# Side-chain replacements in a minibinder against a DUF6876 protein

The target is a DUF6876 domain-containing protein from Acaryochloris thomasi RCC1774.

Target sequence: MKPKELEQRLRQFQPSPTRHRHFTGLLYTDGILYIIEKLEIEWLVLAIATHQKGTSITASKELQQFQCWKFHNGSTPVLFCYRDRLNTSPEFGRQVRATAFPLPELELFVVEGCLMLPSEYEGS

Starting binder sequence: MSKEIKELFKIMEDVADKHPTRPQILKIVDLIIKAAIIVGFSLEEVKVLENAFMDYAKEELNK

The predicted pose of the binder on its target:
Amino acid sequence: MKPKELEQRLRQFQPSPTRHRHFTGLLYTDGILYIIEKLEIEWLVLAIATHQKGTSITASKELQQFQCWKFHNGSTPVLFCYRDRLNTSPEFGRQVRATAFPLPELELFVVEGCLMLPSEYEGS
Amino acid sequence: MSKEIKELFKIMEDVADKHPTRPQILKIVDLIIKAAIIVGFSLEEVKVLENAFMDYAKEELNK
């Protein structure tokens, strides 16, 4: 699938009450199910899920209500977590080693324990 | 490395004949290992995933 077609497809997902349960306990939407199945990026979901158990998130009610995750794909891929959509100062950042992800970046939200695409977030 | 991973395999063998199925268990282990390599998970992060799997398996066994 071409990058522009993928980006357009991801924007077509809409808010929905449907929730899937990952084995890690993290809930996720139809949009996340799509990218897991089509792009084989469950490693990203696992990375986000491990951080839900970390003290920086478990000690913060603000982060438990809303997190903005940004994956920057490039020569040095990095994953950032922000407490808001302004992305001014990350709460956490880490390098990842290798990825075949077709987009230059991916933005995801975790909203009250549910991982979703931005197009699936009703608070926009 | 070896102790935590061996414990995970032991527990998965104990669950595999009941539910989830053995192929589903092996797939989850494979995903954890692949993610650890790709992301560079620490032993602590692998333990978090092991504990999450244990909770999942216990819930499935209690159904």

All structures and binding outcomes here were computed from models of the binder with its target, and none was measured.

Round 1. I37V/E59G was predicted to be harmful. In the starting design, binder Ile37 made a backbone hydrogen bond to target Arg97, and Glu59 formed a salt bridge with target Arg21. Glycine cannot form that bridge and tends to loosen helices, but the variant had no reliable pose and neither replacement could be singled out. The starting design remained the parent.

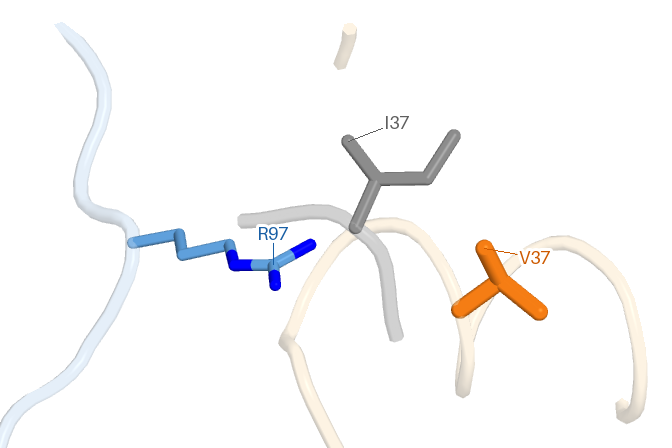
I37V is shown near target Arg97, with the old side chain in gray, the new one in orange and the target's residues in blue. These views use one predicted model apiece and draw its polar contacts as dashes; only those that persist from model to model count as bonds in the text.

Round 2. L31F/I32Y was predicted to bind more weakly than the parent and was dropped. Binder Leu31 had rested against target Glu42, and Ile32 against target Phe23. Two larger, stiffer rings may have crowded this face of the second helix, though the modelled complex was too uncertain to tell.

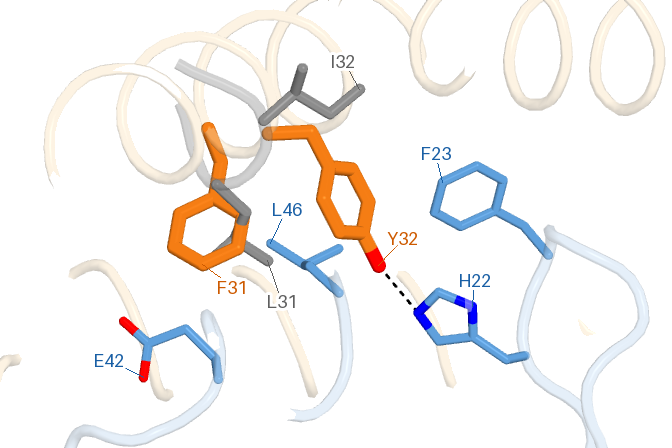
L31F/I32Y is shown with target His22, Phe23, Glu42 and Leu46.

Round 3. V39Q was predicted to bind worse and was not kept. Binder Val39 had nestled among target Trp43, Ala47 and Arg94, with a backbone hydrogen bond to Arg94. No dependable pose emerged for glutamine, whose polar amide probably suited this largely nonpolar recess poorly.

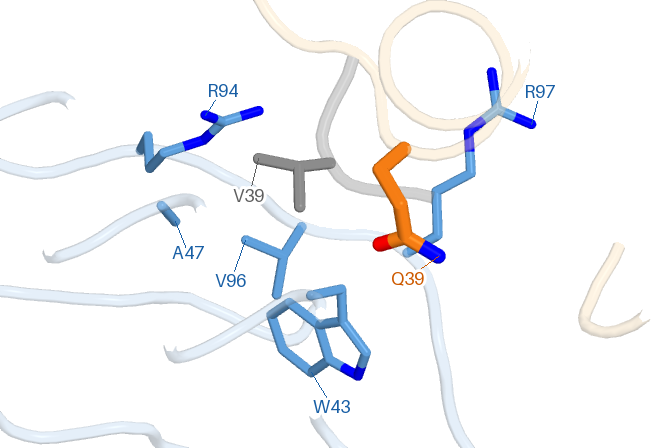
V39Q is shown with target Trp43, Ala47, Arg94, Val96 and Arg97.

Round 4. K34S/E50F was predicted to bind much more tightly and became the parent. Neither position touched the target consistently, before or after, although binder Leu49 gained contact with target Leu46. The pair may have changed how the binder's helices settled together, but the contacts did not explain so large a gain or show which replacement mattered.

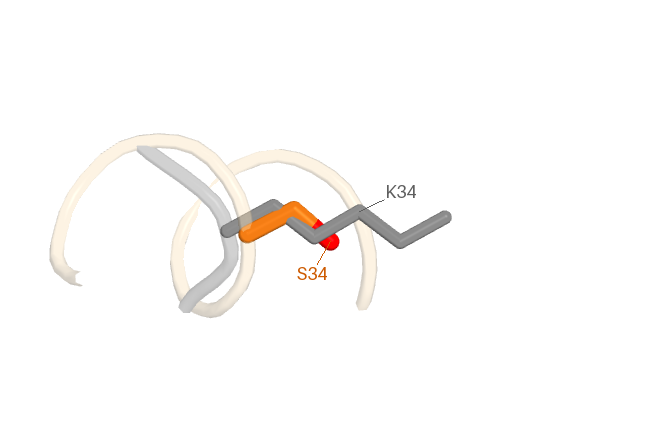
K34S is shown with no target residue close enough to draw.

Round 5. I5Q was predicted to be very harmful and was discarded. Binder Ile5, in the first helix, had no lasting contact with the target, yet the variant could not be placed reliably. One possibility is that isoleucine supported the binder's own fold in a way polar glutamine could not.

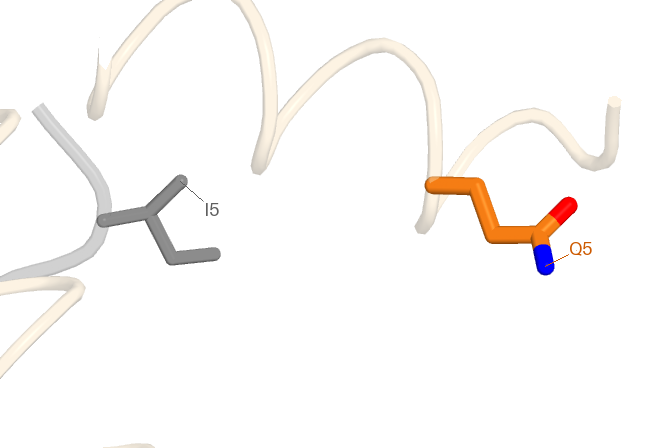
I5Q is laid onto the parent's pose, with no target residue close enough to draw.

Round 6. F41V was predicted to bind far more weakly, so the parent stayed. From the loop between the binder's second and third helices, Phe41 had reached Leu46 and Ala47 on a target helix. The variant's placement was uncertain, but valine was probably too short to cover the same nonpolar surface.

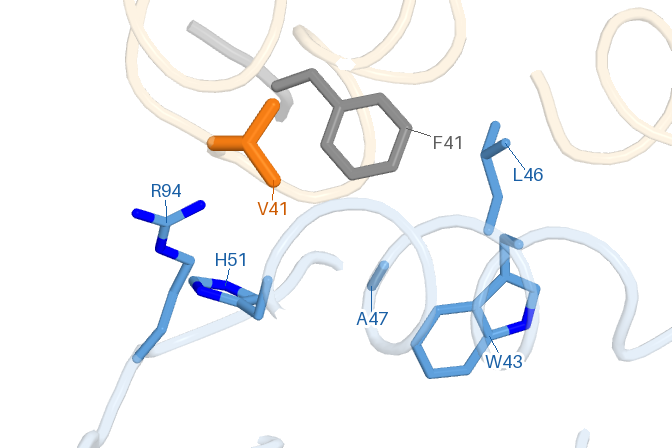
F41V is shown with target Trp43, Leu46, Ala47, His51 and Arg94.

Round 7. I38Y/V39Q was predicted to bind much worse and was set aside, having yielded no trustworthy pose. Binder Ile38 had leaned on target Trp43 and made a backbone-to-backbone hydrogen bond with target Arg97, next to Val39 in its recess. Since V39Q alone had been unfavorable in round 3, tyrosine's own effect remained unknown.

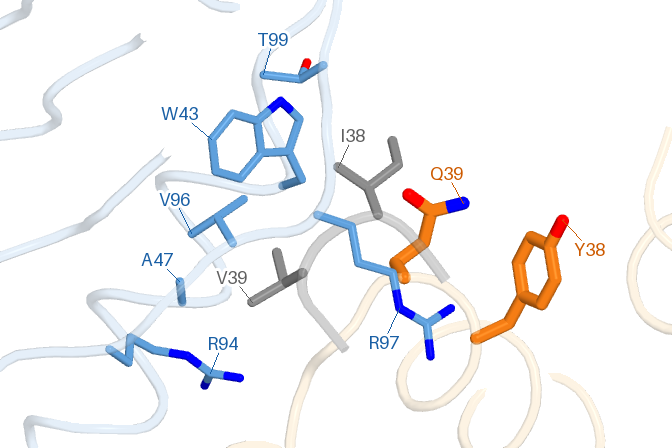
I38Y/V39Q is laid onto the parent's pose near target Trp43, Ala47, Arg94 and Arg97.

Round 8. F53G was predicted to be strongly harmful and was not carried forward. Binder Phe53, in the third helix, had lain against the ring of target Phe23. Glycine removed the side chain and probably weakened the helix too, and either effect could explain why the model found no convincing pose.

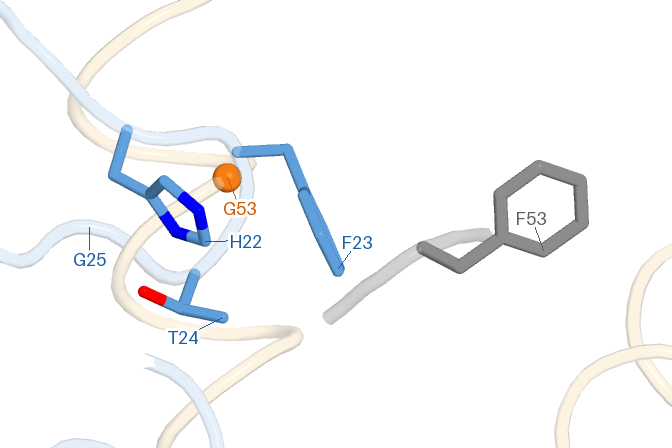
F53G is laid onto the parent's pose near target His22, Phe23, Thr24 and Gly25.

Round 9. I28W was predicted to be very helpful and gave the next parent. Binder Ile28 had touched only target Phe23, whereas tryptophan kept that contact and extended to target Glu42. Binder Ala52 also came into contact with Phe23. The broad indole ring apparently filled space between the target's loop and helix that isoleucine could not span.

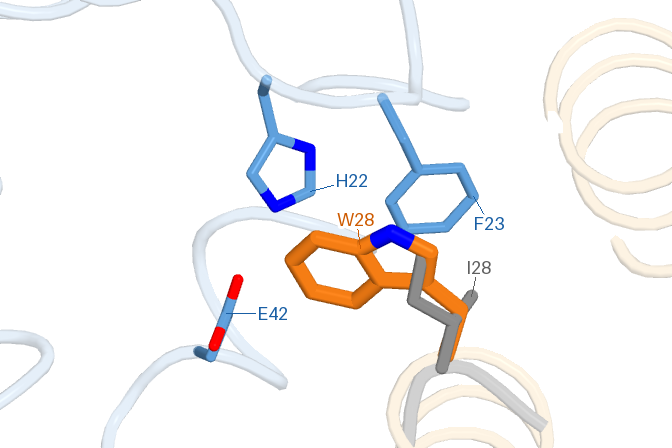
I28W is shown with target His22, Phe23 and Glu42.

Round 10. L31D was predicted to be harmless but no improvement, and the parent was retained. Binder Leu31 had touched target Glu42 and Leu46, while aspartate touched only Glu42, putting two negative charges close together. Binder Leu49 also lost target Leu46, but Trp28 gained target His22, which may have offset these costs.

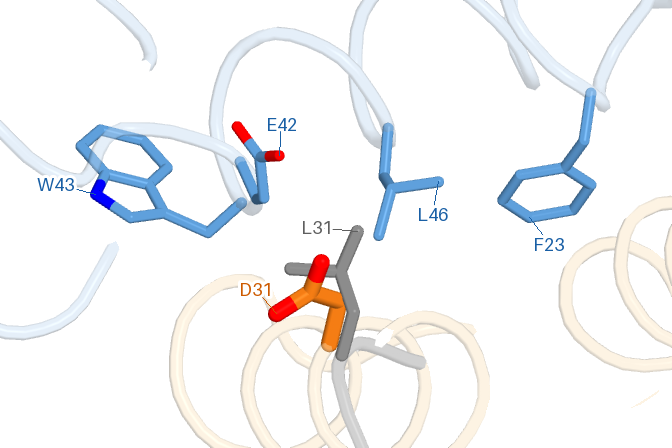
L31D is shown with target Phe23, Glu42, Trp43 and Leu46.

Round 11. Y56E was predicted to bind far worse and was rejected. Binder Tyr56 had been part of the cluster around target Phe23. The variant lacked a credible pose, plausibly because a charged, flexible glutamate was a poor substitute for a flat ring against that nonpolar side chain.

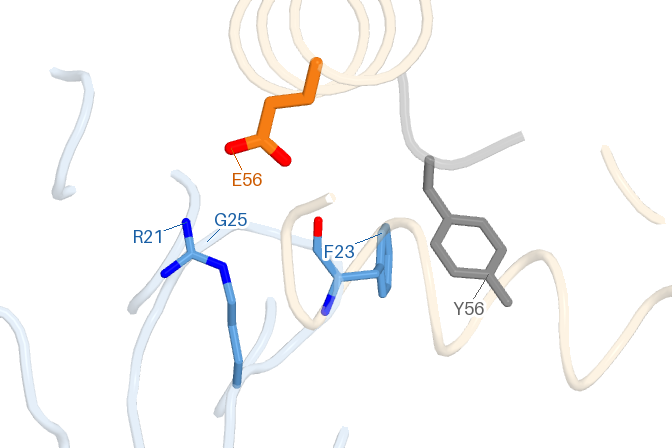
Y56E is laid onto the parent's pose near target Arg21, Phe23 and Gly25.

Round 12. G40D/E45T was predicted to bind much more weakly and was dropped. Binder Asp40 kept glycine's backbone hydrogen bond to target Arg94 and added contact with target Arg97. Binder Thr45 still touched target Thr50 but lost glutamate's salt bridge to Arg94. Nearby, binder Ala35 parted from target Leu46, and Val39 from target Ala47 and Arg94. The missing bridge and looser packing could both have contributed.

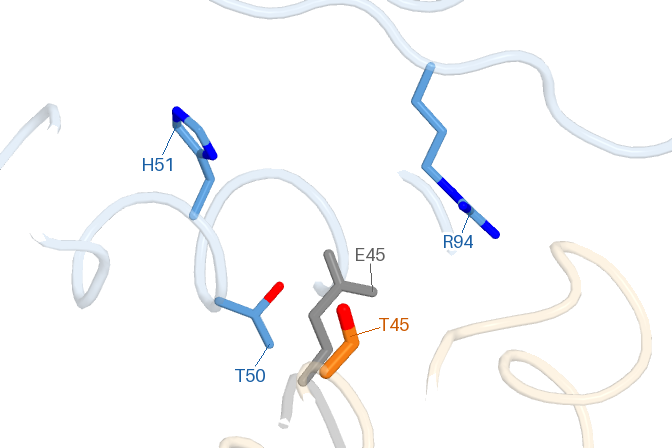
E45T is shown with target Thr50, His51 and Arg94.

Round 13. I38V/E45K was predicted to be very harmful, leaving the parent unchanged. Valine shortened the side chain that had met target Trp43, and lysine put a positive charge where binder Glu45 had paired with target Arg94. Repulsion was a reasonable suspect, but there was no reliable pose, and the two effects could not be separated.

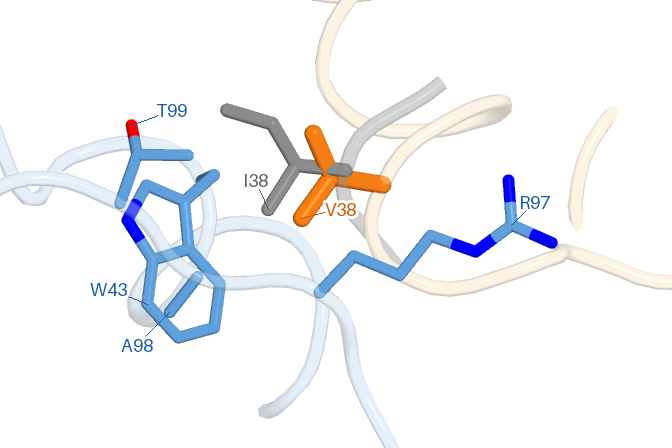
I38V is shown with target Trp43, Arg97, Ala98 and Thr99.

Round 14. V39I/V48I was predicted to bind about as well as the parent and was not adopted. Binder Ile39 kept target Trp43 and Arg94 while trading Ala47 for Val96. Binder Ile48 kept target Lys53 and added Thr50, which binder Phe41 lost. Slightly larger nonpolar side chains seemed to redistribute the packing without improving it.

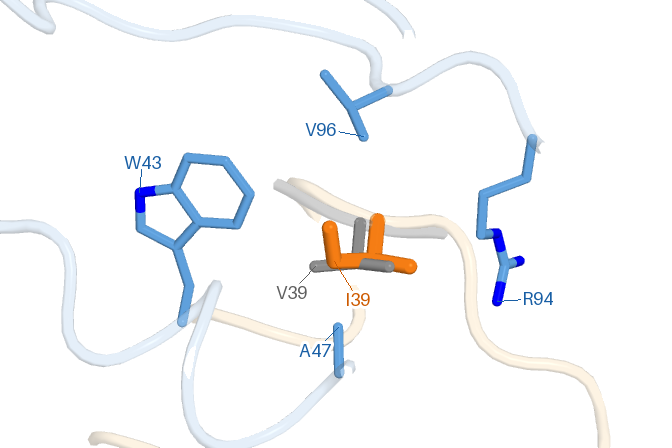
V39I is shown with target Trp43, Ala47, Arg94 and Val96.

Round 15. F9I was predicted to bind better and became the parent. Neither side chain at this position in the binder's first helix made steady contact with the target, but binder Ala52 gained target Thr24. The benefit was presumably indirect, perhaps through adjusted packing within the binder.

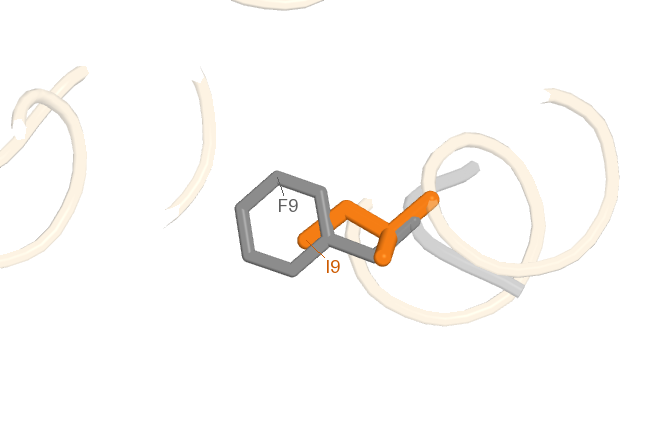
F9I is shown with no target residue close enough to draw.

Round 16. A35V/A52Y was predicted to bind much worse and was discarded. Binder Val35 kept alanine's contacts with target Trp43 and Leu46. Binder Tyr52 kept target Phe23 and Thr24, added target Ala49 and Lys53, and hydrogen-bonded to the Ala49 backbone. Binder Glu45 and Val48 also gained packing. However, binder Ile38 lost both target Trp43 and its backbone bond to Arg97, and Val39 lost target Ala47. The added bulk may have levered the binder away from contacts worth more than the new ones.

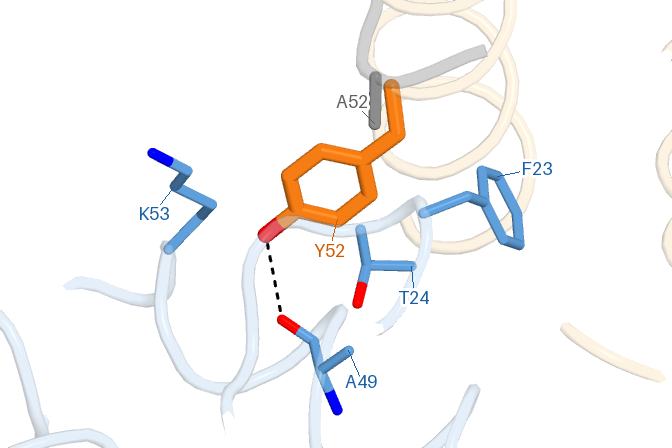
A52Y is shown with target Phe23, Thr24, Ala49 and Lys53.

Round 17. L31D/A57V was predicted to be helpful and was kept. Binder Asp31 again gave up target Leu46 and sat near the like-charged Glu42, while Trp28 gained target His22. Binder Glu45, Leu49 and Ala52 lost packing on target Thr50, Leu46 and Thr24, respectively. Position 57 had no steady target contact as either residue. The neutral result in round 10 hinted at a role for A57V, but that parent lacked F9I and A57V was never tried alone. The contacts left the gain unexplained.

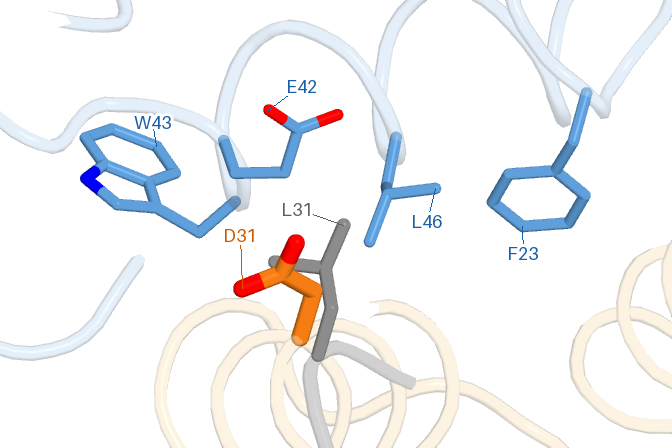
L31D is shown with target Phe23, Glu42, Trp43 and Leu46.

This design was the best overall, carrying F9I/I28W/L31D/K34S/E50F/A57V. It had a confidently modelled interface and was predicted to bind far more tightly than the starting design.

Final binder sequence: MSKEIKELIKIMEDVADKHPTRPQILKWVDDIISAAIIVGFSLEEVKVLFNAFMDYVKEELNK

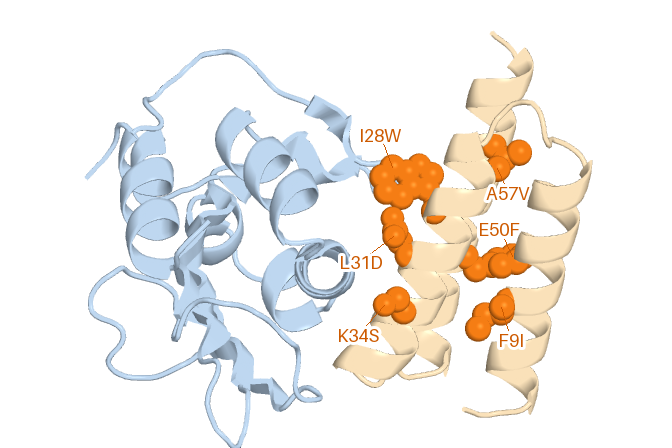
The final complex is shown with the target in pale blue, the binder in pale orange and the side chains that differ from the start as orange spheres.

The predictions favored aromatic and other nonpolar side chains around target Phe23, supplied by binder Trp28, Ile32, Ala52 and Tyr56. Tryptophan at 28 was the clearest gain at the interface. Phe53 also appeared worth keeping over glycine, although it no longer contacted Phe23 in the final model. Along the target helix bearing Trp43, Leu46, Ala47 and Thr50, the favored binder had a small Ala35, branched nonpolar residues at 38, 39, 48 and 49, and a ring at 41. It also retained the backbone bond from Ile38 to target Arg97 and the salt bridges from Glu45 and Glu59 to target Arg94 and Arg21, though those glutamates were only ever replaced alongside other residues.

The predictions argued against glutamine at binder positions 5 and 39, valine at 41, glutamate at 56, and enlarging 31 and 32 together or 35 and 52 together. Aspartate at 31 was tolerated despite its like-charged neighbor. Positions without steady target contact also mattered, with the predictions favoring isoleucine at 9 and the pairing of Ser34 with Phe50.